The target is an AAA family ATPase from Hyphomicrobiales.

Target sequence: MPVIAAFNSKGGSTKSTALLVLADSLARQNASVTVIDTDPQRSIANWREQATTSTIEVIEQTSSTGIHKAIKDASAKSAFVFVDMAGFTSDMRTPVVSRADLMIIPMQPSPEDARKAADSFALITSDEETLGRTVDKRILWSRTVPNMISRVERKIMAEIQGNDVPSFTTHLHERSAYKAMMLEGVPLAELNRDEYNGVDKAITNADLLAAELVEYIINKQEKAA

Starting nanobody, numbered sequentially along the chain: QVQLVESGGGSVQAGGSLRLSCAASGVDGKILMMGWFRQAPGKQREFVAAIGGKGRGTYYADSVKGRFTITRDNAKNTMYLQMDSLKPEDTAVYYCNAIVKSSSGRLRTYWGQGTQVTVSS

The predicted pose of the binder on its target:
Amino acid sequence: MPVIAAFNSKGGSTKSTALLVLADSLARQNASVTVIDTDPQRSIANWREQATTSTIEVIEQTSSTGIHKAIKDASAKSAFVFVDMAGFTSDMRTPVVSRADLMIIPMQPSPEDARKAADSFALITSDEETLGRTVDKRILWSRTVPNMISRVERKIMAEIQGNDVPSFTTHLHERSAYKAMMLEGVPLAELNRDEYNGVDKAITNADLLAAELVEYIINKQEKAA
Amino acid sequence: QVQLVESGGGSVQAGGSLRLSCAASGVDGKILMMGWFRQAPGKQREFVAAIGGKGRGTYYADSVKGRFTITRDNAKNTMYLQMDSLKPEDTAVYYCNAIVKSSSGRLRTYWGQGTQVTVSS
């Protein structure tokens, strides 16, 4: 089954939130989903401990010797496997890069994130050279505001897309509901709408992004077959 | 409404064969993937096999590779699982599943009711 990894050389909450939002969307659509949490911050594992109604299986794996087996076992059980990557050493990254069908690189269209994306691409390239294979990778534009993309943001997006790394068409927008989901430790659809605005718009954004992701992976695999 | 109807389950001796079918009806949109999962009593549901919506791109769990073959008849919106060299460990309820991209552009996963497969030693 498809293995989807999220990576950013700095790590951090944007990567883990984007990955969890996608996994939660697929689980809400009745897909079986496993997330392998390799980040020492344990953001997704902590979320799952509180989100007792979620059907997402979360496996913590912080050992390089265990990552390969964890991915193999999850692929045997679930329709979708997500890996929240830590950007430590090549020993931690290489098992994931060797098994991933797609690497997602969440980033904001900002100068700071553009520099971090270059570091992320360089690390993945180094792993590819070690493995003797390329891995499919895509930028996920994150924390953007619908219909309010500045001239500077468009310029950064154009410069990044001028590299050999394409991006998803659907952005993961800046929505307080995604942060609230992490804070409250609940599936997105279970957020209290009296406390949090825009929950339904956040669900729609997440579900359209998940649909683009799944259709892309399936169509790619059908072409190769 | 999308409905998935399984058939072809039953009892066989170890080393025998069964062919499962899953017919999809009522689809508003595009079937992106169809697949089989199974659940033995007291166990978690596990993936068995999947096939892309165009009838290409197949996936198999390691435990069934070389023994099971998934195919699809796109004209009939029907998926098949040919199960050969069956083992007692294959005893489970087998569930058909489909991932559909609706005309609104959203995904929905549908599940069948399940069909029992029993393999005697």
């Amino acid at each position: 089954m498809p293995v989807i990894a999220a990576f950013n050389s700095k790590g951090g909450s944007t990567k883990s939130t984007a990955l969890l939002v996608l996994a939660d969307s697929l689980a809400r659509q009745n897909a079986s989903v496993t997330v392998i949490d390799t980040d020492p911050q344990r953001s997704i594992a902590n979320w799952r401990e509180q989100a007792t109604t979620s059907t997402i299986e979360v496996i913590e794996q912080t050992s390089s010797t265990g990552i390969h087996k964890a991915i193999k076992d999850a692929s045997a059980k679930s329709a979708f496997v997500f890996v929240d990557m830590a950007g430590f050493t090549s020993d931690m990254r290489t098992p994931v890069v060797s098994r991933a069908d797609l690497m997602i690189i969440p980033m904001q269209p900002s100068p700071e994130d553009a520099r971090k994306a270059a570091d992320s691409f360089a690390l993945i390239t180094s792993d590819e050279e070690t493995l003797g294979r390329t891995v499919d990778k895509r930028i996920l534009w994150s924390r953007t505001v619908p219909n309010m993309i500045s001239r500077v943001e468009r310029k950064i997006m154009a410069e990044i897309q001028g590299n050999d790394v394409p991006s998803f068409t659907t952005h993961l927008h800046e929505r307080s509901a995604y942060k609230a989901m992490m804070l409250e430790g609940v599936p997105l659809a279970e957020l209290n709408r009296d406390e949090y605005n825009g929950v339904d718009k956040a669900i729609t954004n997440a579900d359209l992004l998940a649909a683009e992701l799944v259709e892309y992976i399936i169509n790619k695999q059908e072409k190769a077959a | 409404q999308v409905q998935l109807v399984e058939s072809g389950g039953g009892s066989v001796q170890a080393g025998g064969s069964l062919r499962l079918s899953c017919a999809a009806s009522g689809v508003d949109g595009k079937i992106l993937m169809m697949g089989w999962f199974r659940q033995a009593p007291g166990k978690q549901r596990e993936f068995v096999a999947a096939i892309g919506g165009k009838g290409r791109g197949t996936y198999y769990a390691d435990s069934v590779k070389g023994r099971f073959t998934i195919t699809r008849d796109n004209a009939k919106n029907t998926m098949y699982l040919q199960m050969d060299s069956l083992k007692p460990e294959d005893t489970a309820v087998y569930y058909c599943n489909a991932i559909v991209k609706s005309s609104s552009g959203r995904l929905r996963t549908y599940w069948g009711q399940g069909t029992q497969v029993t393999v005697s030693s």

All structures and binding effects described here are predicted by computation, and none has been measured at the bench.

The first candidate carries p.Met33Tyr in the nanobody's CDR1, where methionine rests against Ile218 of the target. It underperforms the starting design in silico. No reliable binding pose emerges, so there are no new contacts to read. A rigid aromatic ring may be harder to seat than flexible methionine in these surroundings. The starting design remains the parent sequence, the best so far and the base for the next swap.

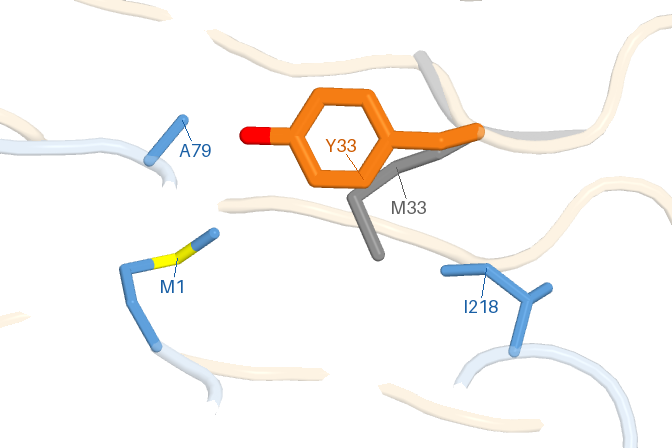
The p.Met33Tyr swap near target Met1, Ala79 and Ile218, with the old side chain in gray, the new one in orange and target residues in blue. The close-ups each come from a single predicted structure, whose polar contacts are dashed; the discussion ignores those that don't recur across predictions.

The next candidate pairs p.Gly53Asp in CDR2 with p.Leu107Lys in CDR3. Gly53 only grazes the target's Glu222, while Leu107 lies against its Ala211 and Val214. In silico, the pair underperforms the parent sequence by a wide margin and is dropped. The model cannot place it with confidence. Aspartate would bring negative charge near a glutamate, and lysine would put a charge on a nonpolar patch, so either could be responsible.

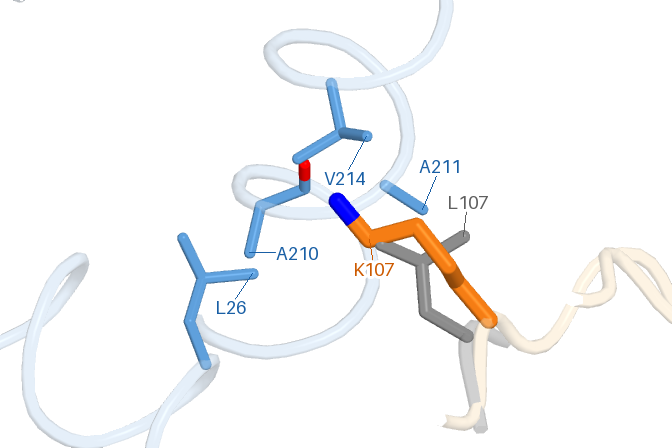
The p.Leu107Lys swap, laid onto the earlier design's pose, with target Leu26, Ala210, Ala211 and Val214.

In CDR2, p.Gly52Tyr replaces a glycine that just brushes Ile218 and Glu222 of the target. This candidate underperforms in silico, and the parent sequence stands. Its pose is uncertain. A glycine lying close to the target need not mark an empty pocket, and there may be too little room for a ring.

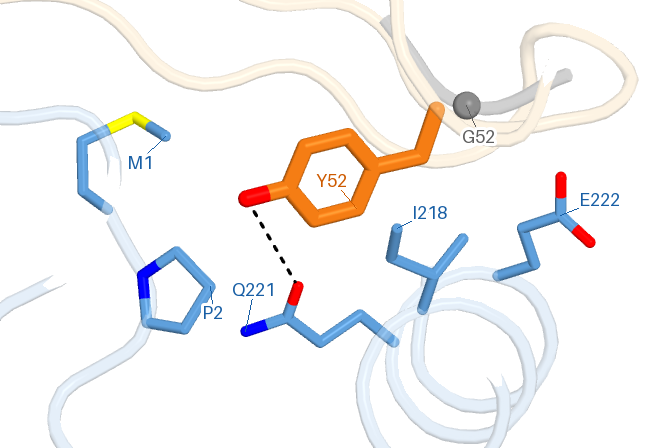
The p.Gly52Tyr swap with target Met1, Pro2, Ile218, Gln221 and Glu222.

Another candidate combines p.Gly52Leu, at that same lightly touching position, with p.Lys101Leu in CDR3. Lys101 leans on the target's Glu215 and forms a salt bridge with it. Together the swaps underperform in silico, and neither is kept. There is again no dependable pose. Leucine cannot maintain the salt bridge and might also crowd position 52, but the two effects cannot be separated.

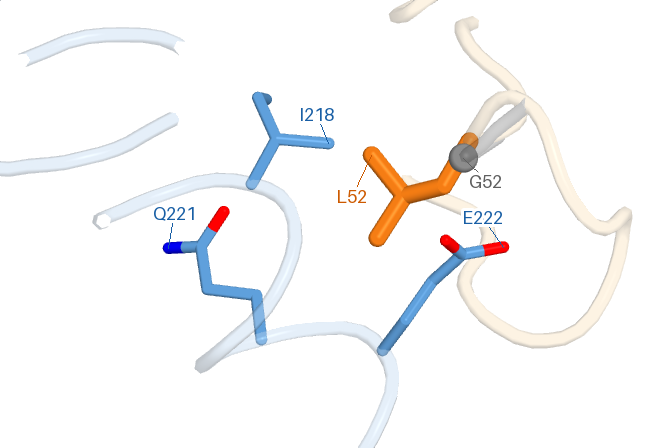
The p.Gly52Leu swap with target Ile218, Gln221 and Glu222.

Two CDR3 swaps, p.Gly105Arg and p.Leu107Ser, come next. Gly105 skims the target's Leu208 and Ala211, and Leu107 covers Ala211 and Val214. The result underperforms the parent sequence in silico and is set aside. Its placement on the target is unresolved. Small, polar serine would give up leucine's hydrophobic cover, an explanation that also fits the earlier lysine, although the new arginine could be at fault too.

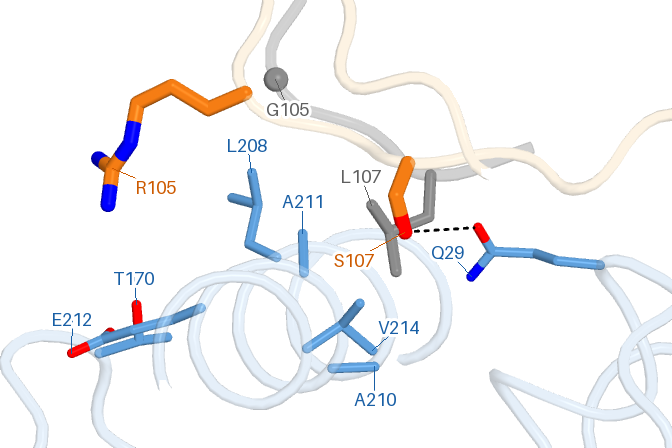
The p.Leu107Ser and p.Gly105Arg swaps with target Gln29, Thr170, Leu208, Ala210, Ala211, Glu212 and Val214.

With p.Gly57Ala, a methyl group is added to a CDR2 residue that has only faint contact with the target's Gln221 and Ala225. The candidate outperforms in silico and becomes the new parent sequence. Ala57 nestles against Gln221 and Glu222, and its backbone hydrogen-bonds to Glu222. The backbone of the nanobody's Gly53 gains a hydrogen bond to that glutamate too. Alanine is less flexible than glycine, so it probably steadies the loop while filling a small gap.

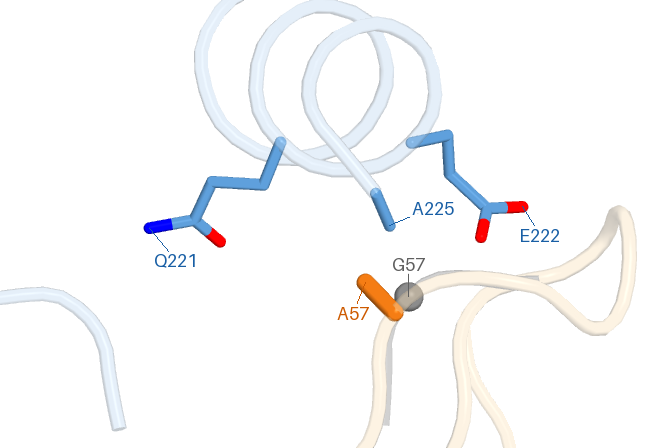
The p.Gly57Ala swap with target Gln221, Glu222 and Ala225.

The swap p.Arg108Asn alters a CDR3 residue that hardly reaches the target's Gln29. In silico it performs on a par with the parent sequence, which stays unchanged. Asn108 is just as marginal a contact. Elsewhere, the nanobody's Leu32 picks up target Ile218 and its Phe47 forms a main-chain hydrogen bond with Ala76, while its Tyr59 loses touch with Met1. The side chain at position 108 seems to contribute little.

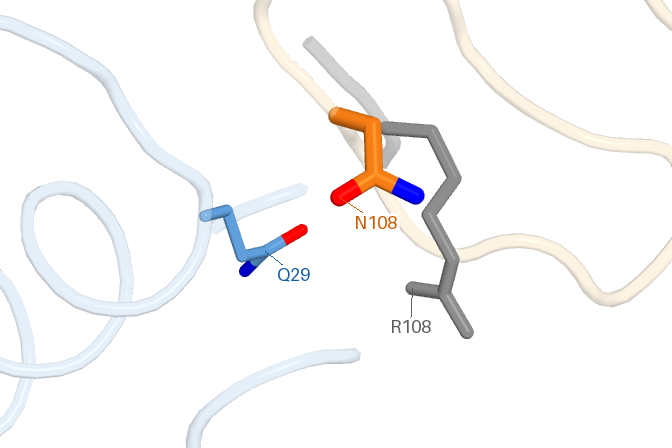
The p.Arg108Asn swap with target Gln29.

The following candidate joins p.Arg108Asn to p.Ile99Met, also in CDR3. Ile99 sits against the target's Phe80, and Arg108 is at the fringe of Gln29. This combination outperforms the parent sequence in silico, and both swaps are carried forward. Met99 keeps Phe80 and also reaches Val214, while Asn108 still scarcely meets Gln29. Since the asparagine made no clear difference alone, methionine is the likelier source of the gain. Its longer, unbranched side chain can span hydrophobic residues on a target strand and a neighboring helix.

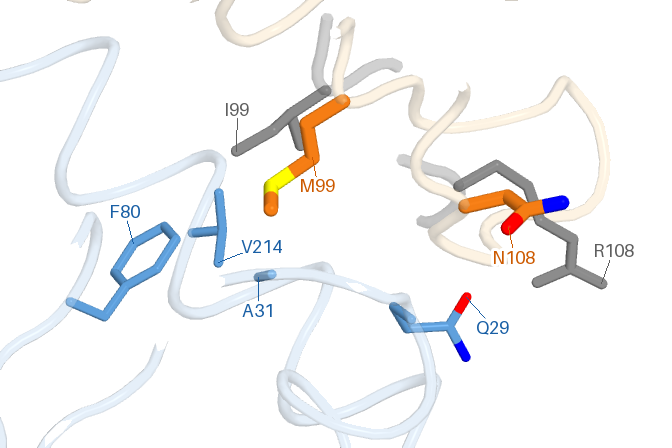
The p.Ile99Met and p.Arg108Asn swaps with target Gln29, Ala31, Phe80 and Val214.

Back in CDR2, p.Gly55Asn changes a glycine in glancing contact with the target's Glu222. It underperforms heavily in silico and is discarded. No trustworthy pose is found. The loop may need a backbone shape that glycine adopts most easily, or it may lack space for a side chain here.

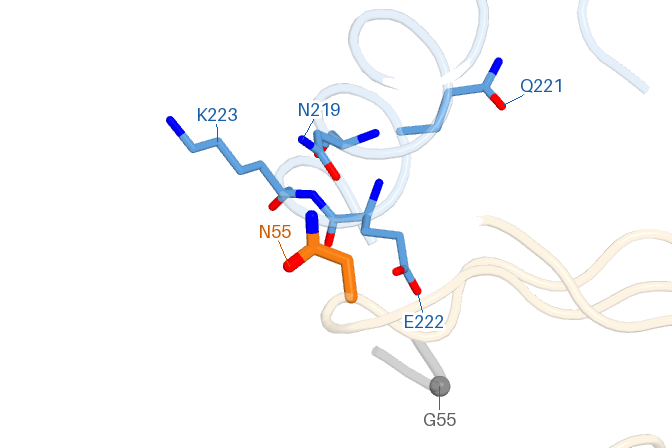
The p.Gly55Asn swap, laid onto the earlier design's pose, with target Asn219, Gln221, Glu222 and Lys223.

The same loop then receives p.Gly52Ala and p.Gly53Gln. Gly52 lightly touches the target's Ile218 and Glu222, and Gly53 hydrogen-bonds to Glu222 through its backbone. This candidate underperforms in silico, leaving the parent sequence in place. Both new residues keep the old contacts but add none. Meanwhile the nanobody's Leu32 slips off target Val214, and its Ala57 off Gln221. The added bulk may shift the loop, though neither swap can be blamed individually.

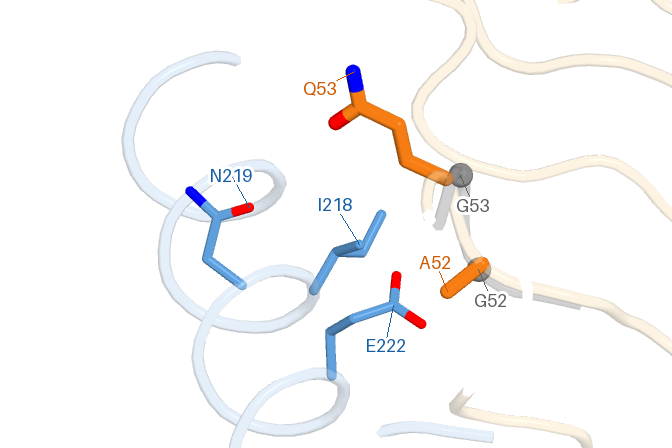
The p.Gly53Gln and p.Gly52Ala swaps with target Ile218, Asn219 and Glu222.

A charge reversal in CDR2, p.Arg56Glu, follows. Arg56 lies along the target's Glu222, bonds to it through its own backbone, and also hydrogen-bonds to the backbone of Glu222 and Ala225. The swap underperforms in silico and is not retained. Glu56 preserves only the bond from its own backbone, and the nanobody's Met99 loses target Val214. Glutamate cannot donate hydrogen bonds as arginine does, and its charge is probably unwelcome beside Glu222.

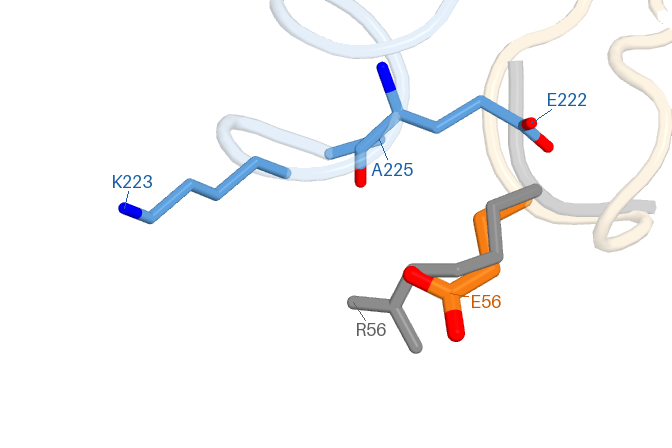
The p.Arg56Glu swap with target Glu222, Lys223 and Ala225.

Now p.Met33Tyr is made in a parent sequence that contains Ala57, Met99 and Asn108. Here Met33 contacts the target's Met1 and Ile218. The candidate outperforms by a large margin in silico and takes over as the parent sequence. Tyr33 keeps Met1 and trades Ile218 for Phe80, while the nanobody's Leu32 loses target Val214 and its Phe47 no longer rests on Lys77. An aromatic ring is a plausible partner for methionine and phenylalanine, but the contacts alone do not explain why this swap did poorly before. The intervening swaps may have settled the nanobody in a position where the ring fits. A swap rejected in one background can therefore be worth retesting in another.

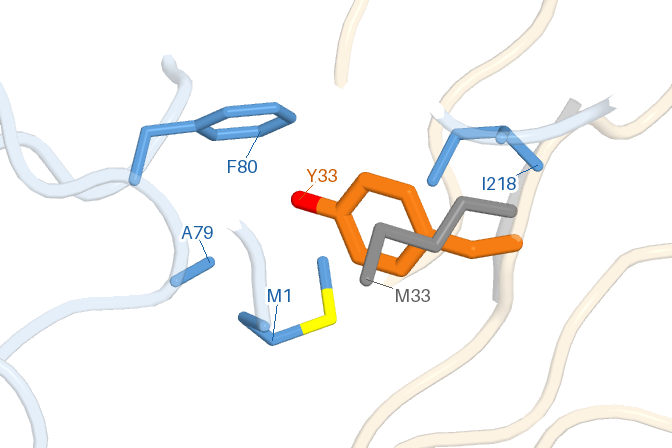
The p.Met33Tyr swap with target Met1, Ala79, Phe80 and Ile218.

Next door in CDR1, p.Leu32Phe enlarges a residue that presses against the target's Glu215. In silico, this one underperforms the parent sequence severely and is rejected. Phe32 touches Val214 as well as Glu215, but the nanobody's Lys101 no longer lies snugly against Glu215. The backbone hydrogen bond to target Glu222 also passes from Gly53 to Gly55. The ring appears to win its extra contact by disturbing other parts of the interface.

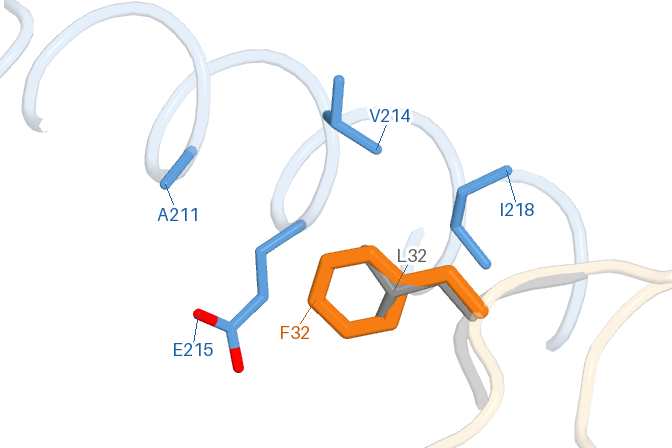
The p.Leu32Phe swap with target Ala211, Val214, Glu215 and Ile218.

The swap p.Gly55Ser puts a small polar side chain on the CDR2 glycine that grazes target Glu222. The candidate underperforms sharply in silico and is not adopted. As with asparagine, the model finds no convincing pose. That even serine is poorly tolerated suggests the loop depends on glycine at this position.

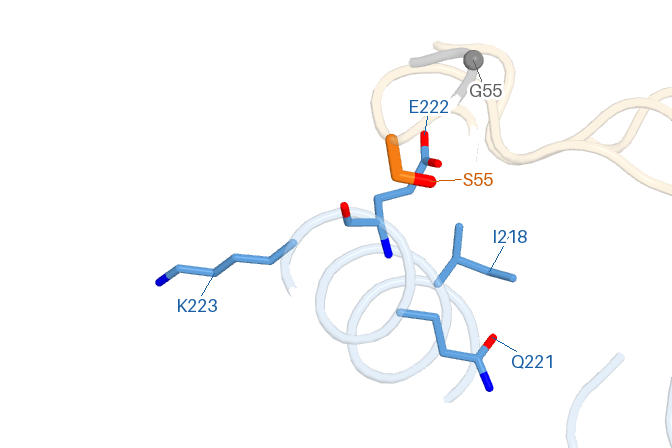
The p.Gly55Ser swap, laid onto the earlier design's pose, with target Ile218, Gln221, Glu222 and Lys223.

The best design overall carries p.Met33Tyr, p.Gly57Ala, p.Ile99Met and p.Arg108Asn. It far outperforms the starting nanobody in silico, and its interface is predicted with confidence.

Final sequence: QVQLVESGGGSVQAGGSLRLSCAASGVDGKILYMGWFRQAPGKQREFVAAIGGKGRATYYADSVKGRFTITRDNAKNTMYLQMDSLKPEDTAVYYCNAMVKSSSGRLNTYWGQGTQVTVSS

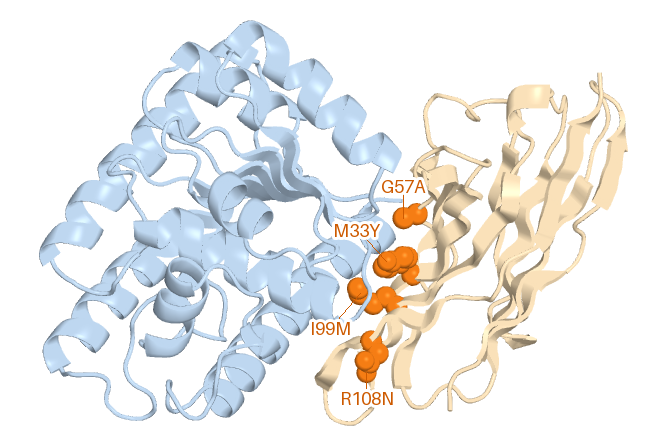
The whole final complex, with the target in pale blue, the nanobody in pale orange and the side chains that differ from the start as orange spheres.

The predictions favor a binder that covers the target's hydrophobic Met1, Phe80, Ala211 and Val214. On the nanobody, that means flexible methionine at 99, leucine at 107 and tyrosine at 33, the last favored only with Ala57, Met99 and Asn108 present. The target's acidic residues are met by positive side chains, with Lys30 and Lys101 pairing with Glu215, and Arg106 with Asp207. CDR2 holds target Glu222 largely through backbone hydrogen bonds, and does best with alanine at 57, arginine at 56 and glycine at 55. Backbone bonds from the nanobody's Phe47 to Ala76 and Thr109 to Gln29 also line the modelled interface, while position 108 accepts either arginine or asparagine.

The predictions argue against side chains at binder position 55, added bulk at 52, negative charge near target Glu222 and phenylalanine in place of the binder's Leu32. They also favor leaving Gly53, Lys101, Gly105 and Leu107 alone, though less certainly, because those residues were changed only in paired swaps.